Side-chain replacements in a nanobody against a DUF721 protein

An aspartate on a helix, flanked by a tryptophan and a glutamate, marks the site studied here on the DUF721 domain-containing protein of Stagnimonas aquatica. The binder is a nanobody (VHH) of 113 residues, numbered sequentially along its chain rather than by an antibody scheme. Every structure and every effect on binding described here is computed, not measured.

Target sequence: MTFVSAERLDAHLHRSAVLQRGLLARAARLAELDRAFRQWLSPLGPWARHVRLANLEGERVALLVTSAAALTPLRYRQSELLDWFSARTGSSCTRLNITVRSSATTGRLGV

Starting nanobody: DVQLQASGGGSVQAGGSLRLSCVASQNIDSFNFMGWYRQVPGSQRERVALISSEGKAYAGSVEGRFTISRDNAKNSIYLQMNNLKPEDSAVYYCRAYMGQNYWGQGTQVTVSS

The predicted pose of the binder on its target:
């Protein structure tokens, strides 16, 4: 039976810390972009309060909405949304995915 | 209200360069973004390049050859077009977005082989 060397254990812990820092940095950048996005979106209508940026990966922008009332306005503005994200991030955003989720905080059944 | 004046189009041989300019009637810091689009008769207008205070983005077909820039003091954006190809021939339009779209008049770019 061989013991795990301190060098091997140390390397494992280092890789985990690097991965964790990368995930936190990405989460911080995504939160910052969501804040700017919501600030930009807010004056367009009351439906904007139901919209959050869930992810931005490659050419795809993923939005989360907590009310179906936001779906039509978002689809109507799809090209403008993609252009806004492209101009701000430097990535060529070409796809918009929207996921609808019912608010779980109200205890309501269904979507 | 917001007016955009585009200029700098013309005819060049393939491999040549042109620089487009777009002057806005107001401070461009107020726009969410500006950009250049192009259209060939019978086709939809397509995105070429976008710029904001935060970044720039390019269509894949022009990346590495075209450069968008802005000069806030002159309320202007520019498109430097290098190594032009016949497929770059189109009418180029300047756009600004601030709650709604504002479009400039087109400027023709013609690239002969």
């Amino acid at each position: 039976m061989t013991f795990v060397s301190a060098e091997r254990l140390d390397a494992h812990l280092h890789r985990s810390a690097v991965l964790q820092r990368g995930l936190l940095a990405r989460a911080a950048r995504l939160a910052e972009l969501d804040r700017a996005f919501r600030q930009w979106l807010s004056p367009l209508g009351p439906w904007a309060r139901h919209v959050r940026l869930a992810n931005l990966e490659g050419e795809r922008v993923a939005l989360l909405v907590t009310s179906a009332a936001a779906l039509t306005p978002l689809r109507y503005r799809q090209s403008e949304l993609l252009d806004w994200f492209s101009a701000r991030t430097g990535s060529s955003c070409t796809r918009l995915n929207i996921t609808v989720r019912s608010s779980a905080t109200t205890g309501r059944l269904g979507v | 209200d917001v007016q955009l004046q585009a200029s700098g189009g013309g005819s060049v041989q393939a491999g040549g360069s042109l620089r487009l300019s777009c002057v806005a009637s107001q401070n461009i810091d107020s726009f969410n973004f500006m950009g250049w689009y192009r259209q060939v008769p019978g086709s939809q207008r397509e995105r070429v390049a976008l710029i904001s205070s935060e970044g720039k983005a390019y269509a894949g077909s022009v990346e590495g050859r075209f450069t968008i820039s802005r000069d806030n003091a002159k309320n202007s954006i520019y498109l430097q077009m290098n190594n032009l190809k016949p497929e770059d021939s189109a009418v180029y339009y300047c756009r600004a977005y601030m709650g709604q779209n504002y479009w400039g008049q087109g400027t023709q770019v013609t690239v002969s082989s």

In the starting model, that aspartate, target D83, forms salt bridges with nanobody R47 and R95 and a hydrogen bond with Y37. Nanobody F33 and L50 lie against the same helix, CDR2 follows it into the loop beyond, and CDR3 reaches target W40 and E80. Each design below is made from the template, meaning the best nanobody so far, and is compared with it. Replacements are always in the nanobody.

Design 1. S53->D makes the nanobody less likely to bind, by the model. S53, in CDR2, has no consistent contact with the target, and with aspartate there the model cannot place the nanobody reliably. The contacts do not explain this, although a new charge might disturb the loop itself. The starting nanobody remains the template.

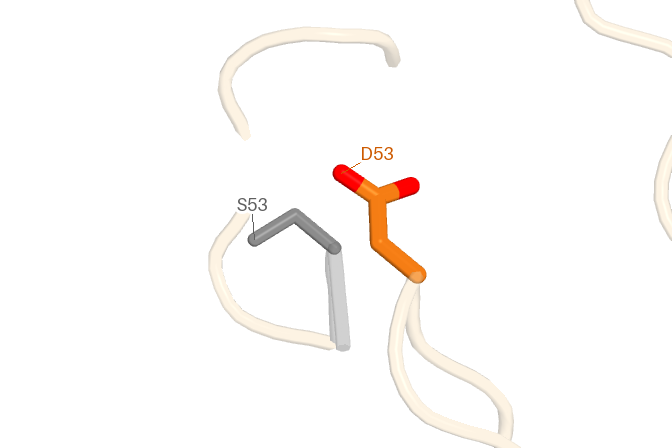
S53->D, with no target residue near enough to draw; in the close-ups, the old side chain is gray, the new one orange and target residues blue. Dashes in these pictures mark polar contacts in a single prediction; some don't hold up in repeat predictions, and the text doesn't count them.

Design 2. With L50->I + R95->K + Y97->P, the modelled interface deteriorates sharply. In the template, L50 of CDR2 rests on target D83 and A87, while in CDR3 R95 pairs with D83 and Y97 lies against W40 and E80. The variant has no dependable binding geometry. Isoleucine branches closer to the backbone, lysine offers fewer hydrogen-bond donors, and proline removes the aromatic ring while constraining the loop. Any of these could matter, and the set is dropped.

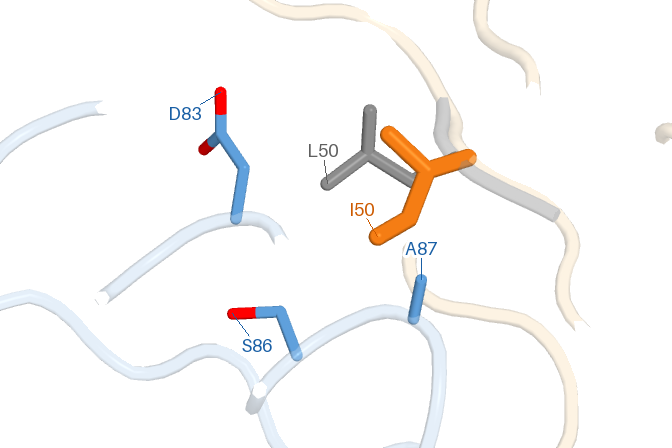
L50->I beside target D83, S86 and A87, with the variant superimposed on the template's pose.

Design 3. Y97->R alone leaves the nanobody less likely to bind in the model. An arginine might seem a good partner for target E80, but no clear placement emerges. The tyrosine ring probably supplies a flat surface against target W40 that a flexible, charged chain replaces poorly. Y97 stays.

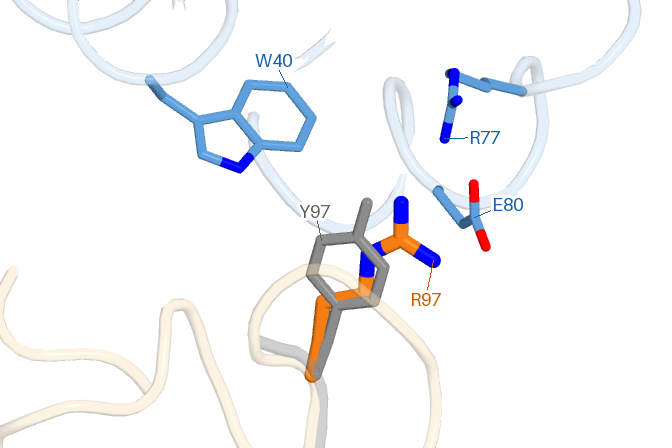
Y97->R among target W40, R77 and E80, with the variant overlaid on the template's pose.

Design 4. Y97->K brings a large deterioration of the modelled interface, and the docking is again uncertain. Like arginine, lysine gives up the ring's contact with target W40 and E80, and it brings positive charge near target R77. A nearby acid is evidently not reason enough to install a base, so the template is unchanged.

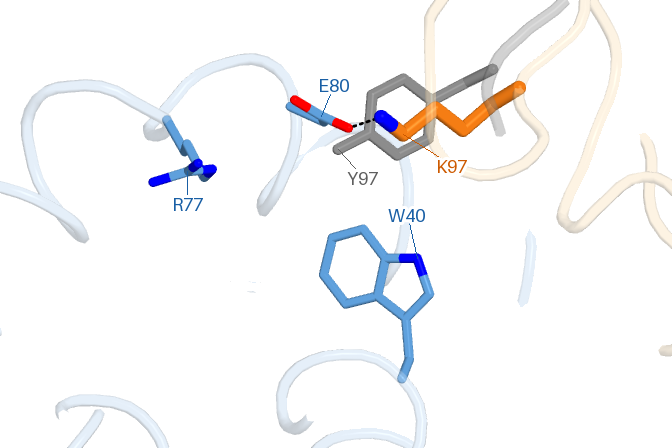
Y97->K with target W40, R77 and E80.

Design 5. After S52->T, the model finds binding much less likely. S52 in CDR2 sits against target A87 and hydrogen bonds to its backbone. Threonine keeps the hydroxyl and adds only a methyl group, yet the model no longer settles on a complex. The fit at the end of this helix may be too close for a branched side chain. Serine is retained.

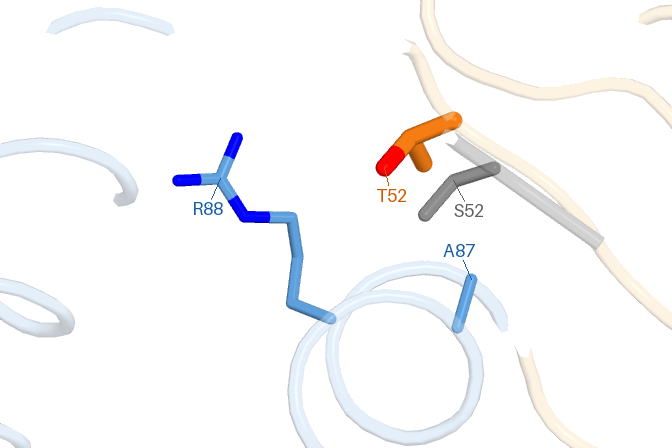
S52->T next to target A87 and R88.

Design 6. S52->F also makes the modelled interface far worse. Phenylalanine has no hydroxyl to offer the backbone of target A87, and its ring needs much more room than serine does. No reliable arrangement is found, consistent with a cramped, polar position, and the replacement is discarded.

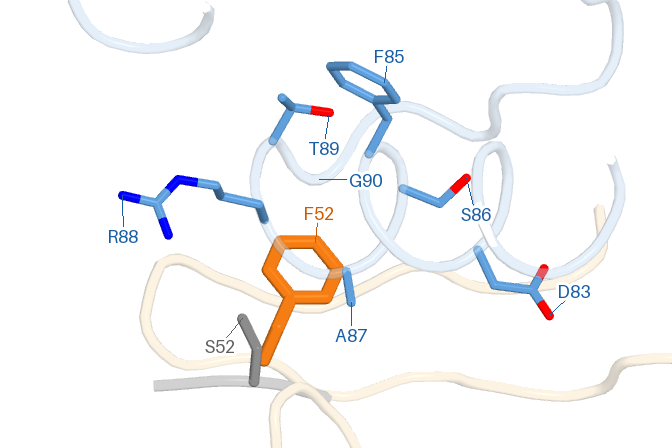
S52->F against target D83 and the stretch from F85 to G90, with the variant placed on the template's pose.

Design 7. For F33->Y, the modelled interface deteriorates. F33 in CDR1 covers target D83, W84 and A87, whereas the tyrosine variant cannot be positioned with any certainty. The only addition is a hydroxyl, which may be awkward to bury where a plain hydrophobic ring fits. The template keeps F33.

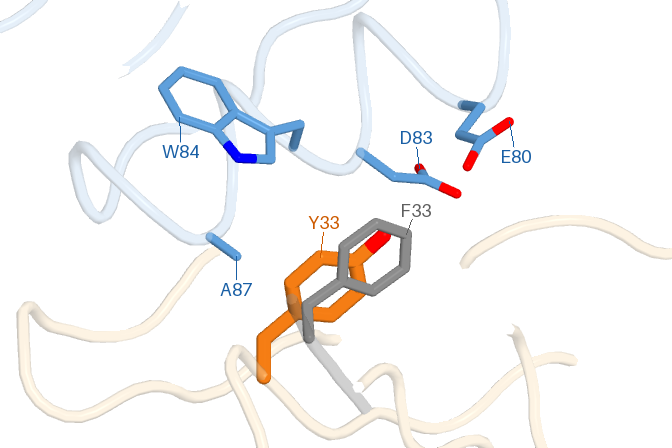
F33->Y with target E80, D83, W84 and A87.

Design 8. R95->F leaves the nanobody far less likely to bind, according to the model. The salt bridge from this CDR3 position to target D83 is no longer possible, and the docking becomes unreliable. A nonpolar ring presumably leaves the acidic patch of D83 and E80 short of a compensating charge. R95 stays.

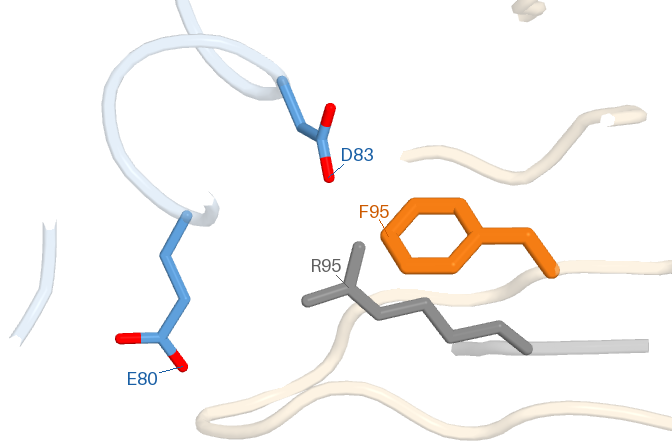
R95->F facing target E80 and D83.

Design 9. With E54->Y + G55->A + M98->I, the modelled interface improves greatly. In CDR2, E54 only leans on target R88, while Y54 both lies against it and forms a hydrogen bond. G55 has a backbone hydrogen bond to target A87, which A55 exchanges for packing against T89. Position 98 in CDR3 has no lasting target contact with either side chain. A better fit of CDR2 around the helix end is a plausible cause, since an aromatic ring suits arginine and a methyl suits threonine, but the individual contributions are not separated. All three replacements enter the template.

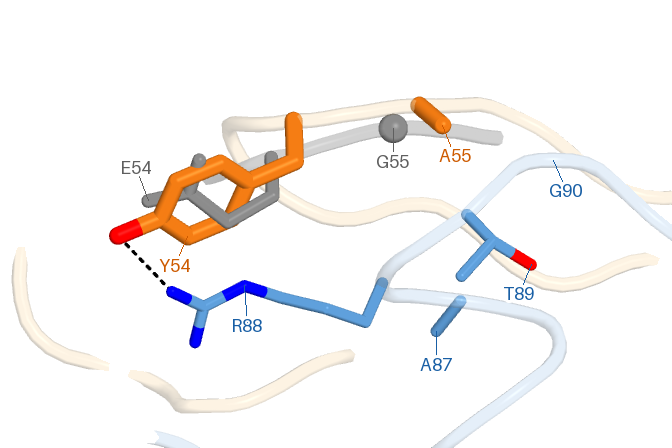
G55->A and E54->Y beside target A87, R88, T89 and G90.

Design 10. On this new template, S52->D makes binding much less likely, by the model. Serine's hydrogen bond to the backbone of target A87 gives way to an undefined complex. Aspartate is larger, and it cannot ordinarily donate a hydrogen bond to the carbonyl oxygens exposed at the end of a helix. Either feature could be responsible, and it is not kept.

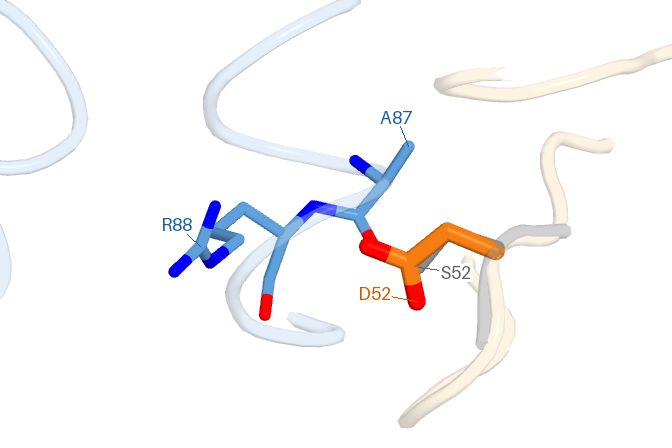
S52->D near target A87 and R88, with the variant superimposed on the template's pose.

Design 11. L50->Y causes the modelled interface to deteriorate severely. Leucine lies on target D83 and A87, whereas tyrosine hydrogen bonds to the backbone of R88 and T89 and rests on T89 and G90. These new contacts belong to a different binding orientation, which suggests that the ring does not fit leucine's space. New hydrogen bonds need not make up for a displaced interface, and L50 stays.

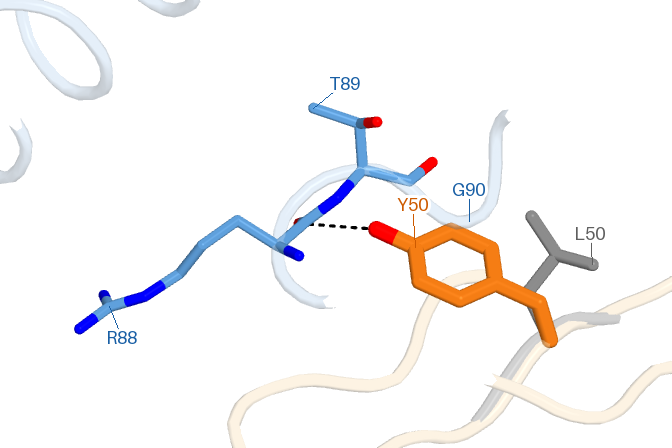
L50->Y with target R88, T89 and G90, the earlier nanobody being overlaid on the new pose.

Design 12. S52->T, now tried alongside Y54, A55 and I98, again makes the nanobody much less likely to bind in the model. Where serine holds target A87, threonine yields no trustworthy placement. The altered CDR2 does not rescue it, which strengthens the inference that this position has little room to spare. The template stands.

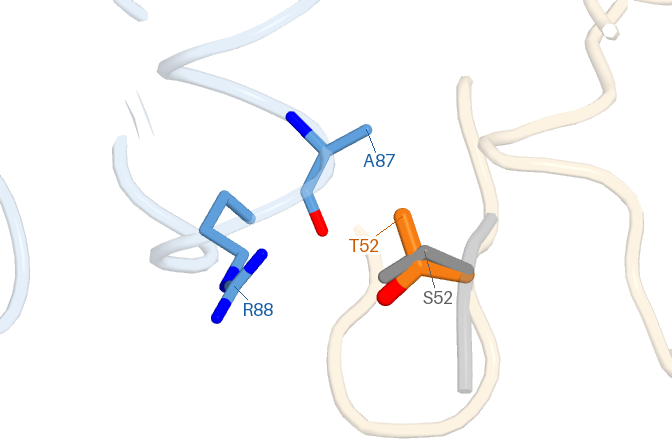
S52->T beside target A87 and R88, with the variant placed on the template's pose.

Design 13. N32->D improves the modelled interface. N32 in CDR1 only grazes target W40, but D32 forms a hydrogen bond with it. The two side chains are nearly the same size, and a carboxylate is a stronger acceptor for the NH of a tryptophan ring, so the gain probably comes from better chemistry in the same space. D32 joins the template.

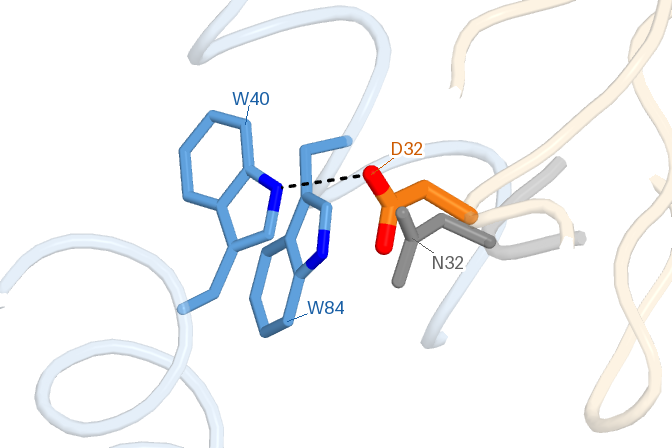
N32->D with target W40 and W84.

Design 14. With G99->L, binding becomes less likely by the model. G99 in CDR3 has no persistent target contact, while leucine reaches target W40 and L44, and nanobody R95 gains a salt bridge to target E80. These added contacts do not account for the decline. Glycine may permit a loop shape that leucine strains, and it is retained.

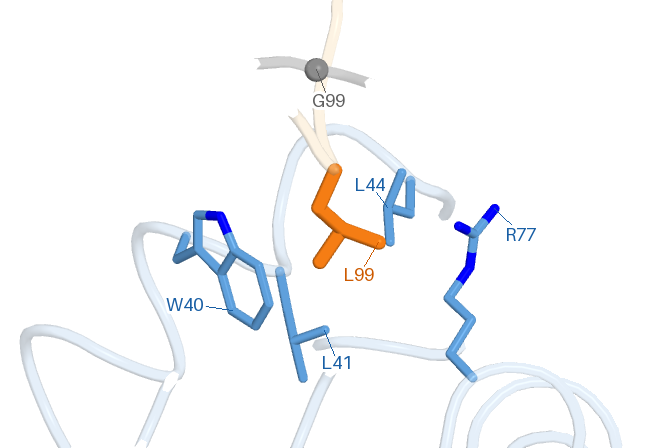
G99->L among target W40, L41, L44 and R77.

Design 15. N101->S makes the nanobody more likely to bind, by the model. N101 in CDR3 hydrogen bonds to target E80, whereas serine only brushes it. The contacts do not explain a gain here, though a smaller side chain may let the neighbouring residues settle more comfortably. S101 is carried into the template.

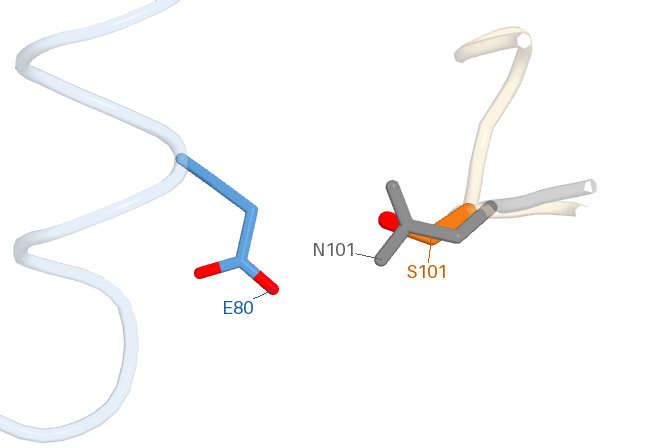
N101->S next to target E80.

Design 16. The modelled interface deteriorates with S101->L. Leucine makes no more contact with target E80 than serine does, and nanobody L50 loses its packing on target A87, hinting at a shift across the interface. Since serine also does better than asparagine, this position seems to suit a small polar residue. S101 stays.

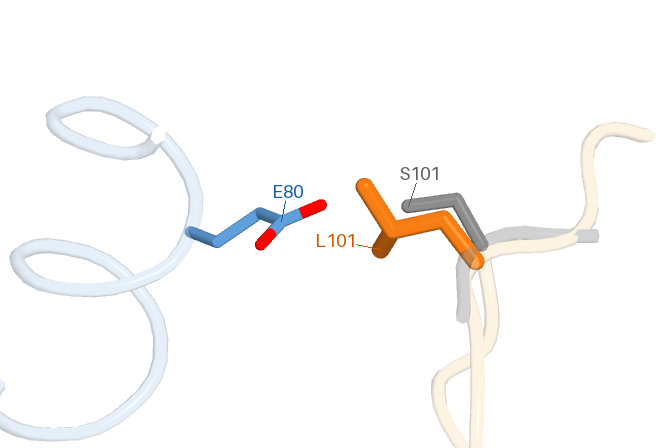
S101->L next to target E80.

Design 17. F33->A + K56->T + G99->L leaves the nanobody far less likely to bind in the model, with no well-defined complex. Alanine removes the CDR1 ring that covers target D83, W84 and A87. K56 in CDR2 has only a glancing contact with target G90, and G99->L is already unfavorable alone on an earlier template. Losing the ring is a reasonable suspect, but its share cannot be isolated. None of the three is kept.

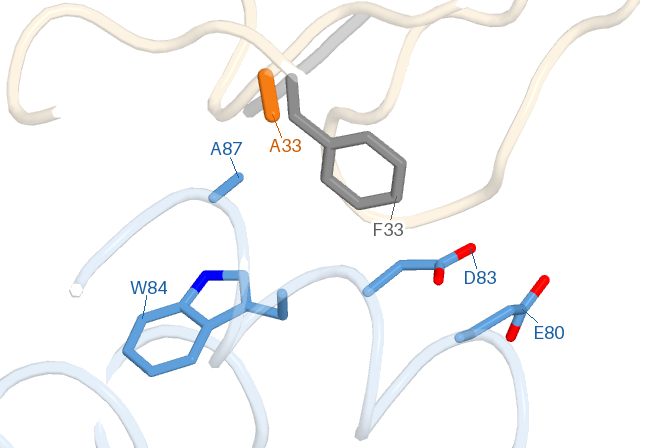
F33->A with target E80, D83, W84 and A87.

Design 18. Under F33->H + Y54->S + Y58->F, the modelled interface deteriorates markedly. H33 still meets target W84 and A87 but not D83. S54 touches target R88 without tyrosine's hydrogen bond. F58 in CDR2 only skims target S92, with which Y58 makes a backbone hydrogen bond. Nanobody D32 also switches its hydrogen bond from target W40 to W84. The loss may be spread over several of these changes, and the template is unchanged.

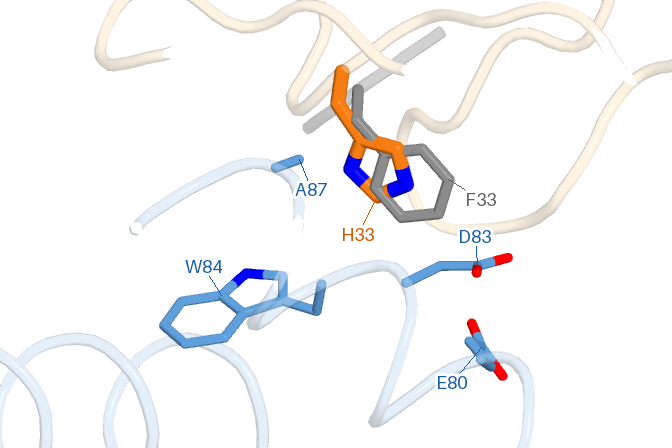
F33->H with target E80, D83, W84 and A87.

The best nanobody overall is design 15, which carries N32->D + E54->Y + G55->A + M98->I + N101->S. The model places it confidently and finds it much more likely to bind than the starting nanobody.

Final nanobody: DVQLQASGGGSVQAGGSLRLSCVASQNIDSFDFMGWYRQVPGSQRERVALISSYAKAYAGSVEGRFTISRDNAKNSIYLQMNNLKPEDSAVYYCRAYIGQSYWGQGTQVTVSS

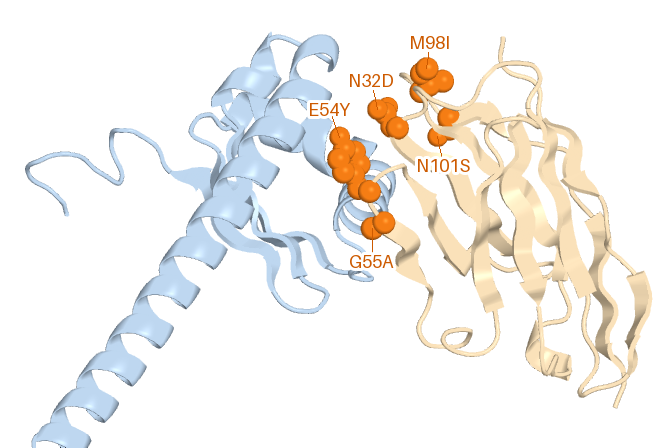
The whole final complex, with the target pale blue, the nanobody pale orange and side chains that differ from the start shown as orange spheres.

For this target, the predictions favor a binder that surrounds D83 with positive charge and hydrogen-bond donors, supplied here by R95 and framework R47 and Y37. The framework pair is never varied, so its role is inferred from contacts, including those of R47 with target S86, S92 and C93. The helix face at target D83, W84 and A87 is best served by phenylalanine at nanobody position 33 and leucine at 50, with a small serine at 52 bonding to the backbone of A87. Target W40 suits an acceptor at nanobody position 32 and an aromatic ring at 97. Around target R88 and T89, the favored nanobody has Y54 and A55, supported only as a set with I98, and in CDR3 it has glycine at 99 and serine at 101.

The predictions argue against anything larger than serine at nanobody position 52, tyrosine at 33 or 50, aspartate at 53, a basic residue at 97, a nonpolar ring at 95, and leucine at 99 or 101. They favor side chains that match the space and polarity already available over those that simply add contacts.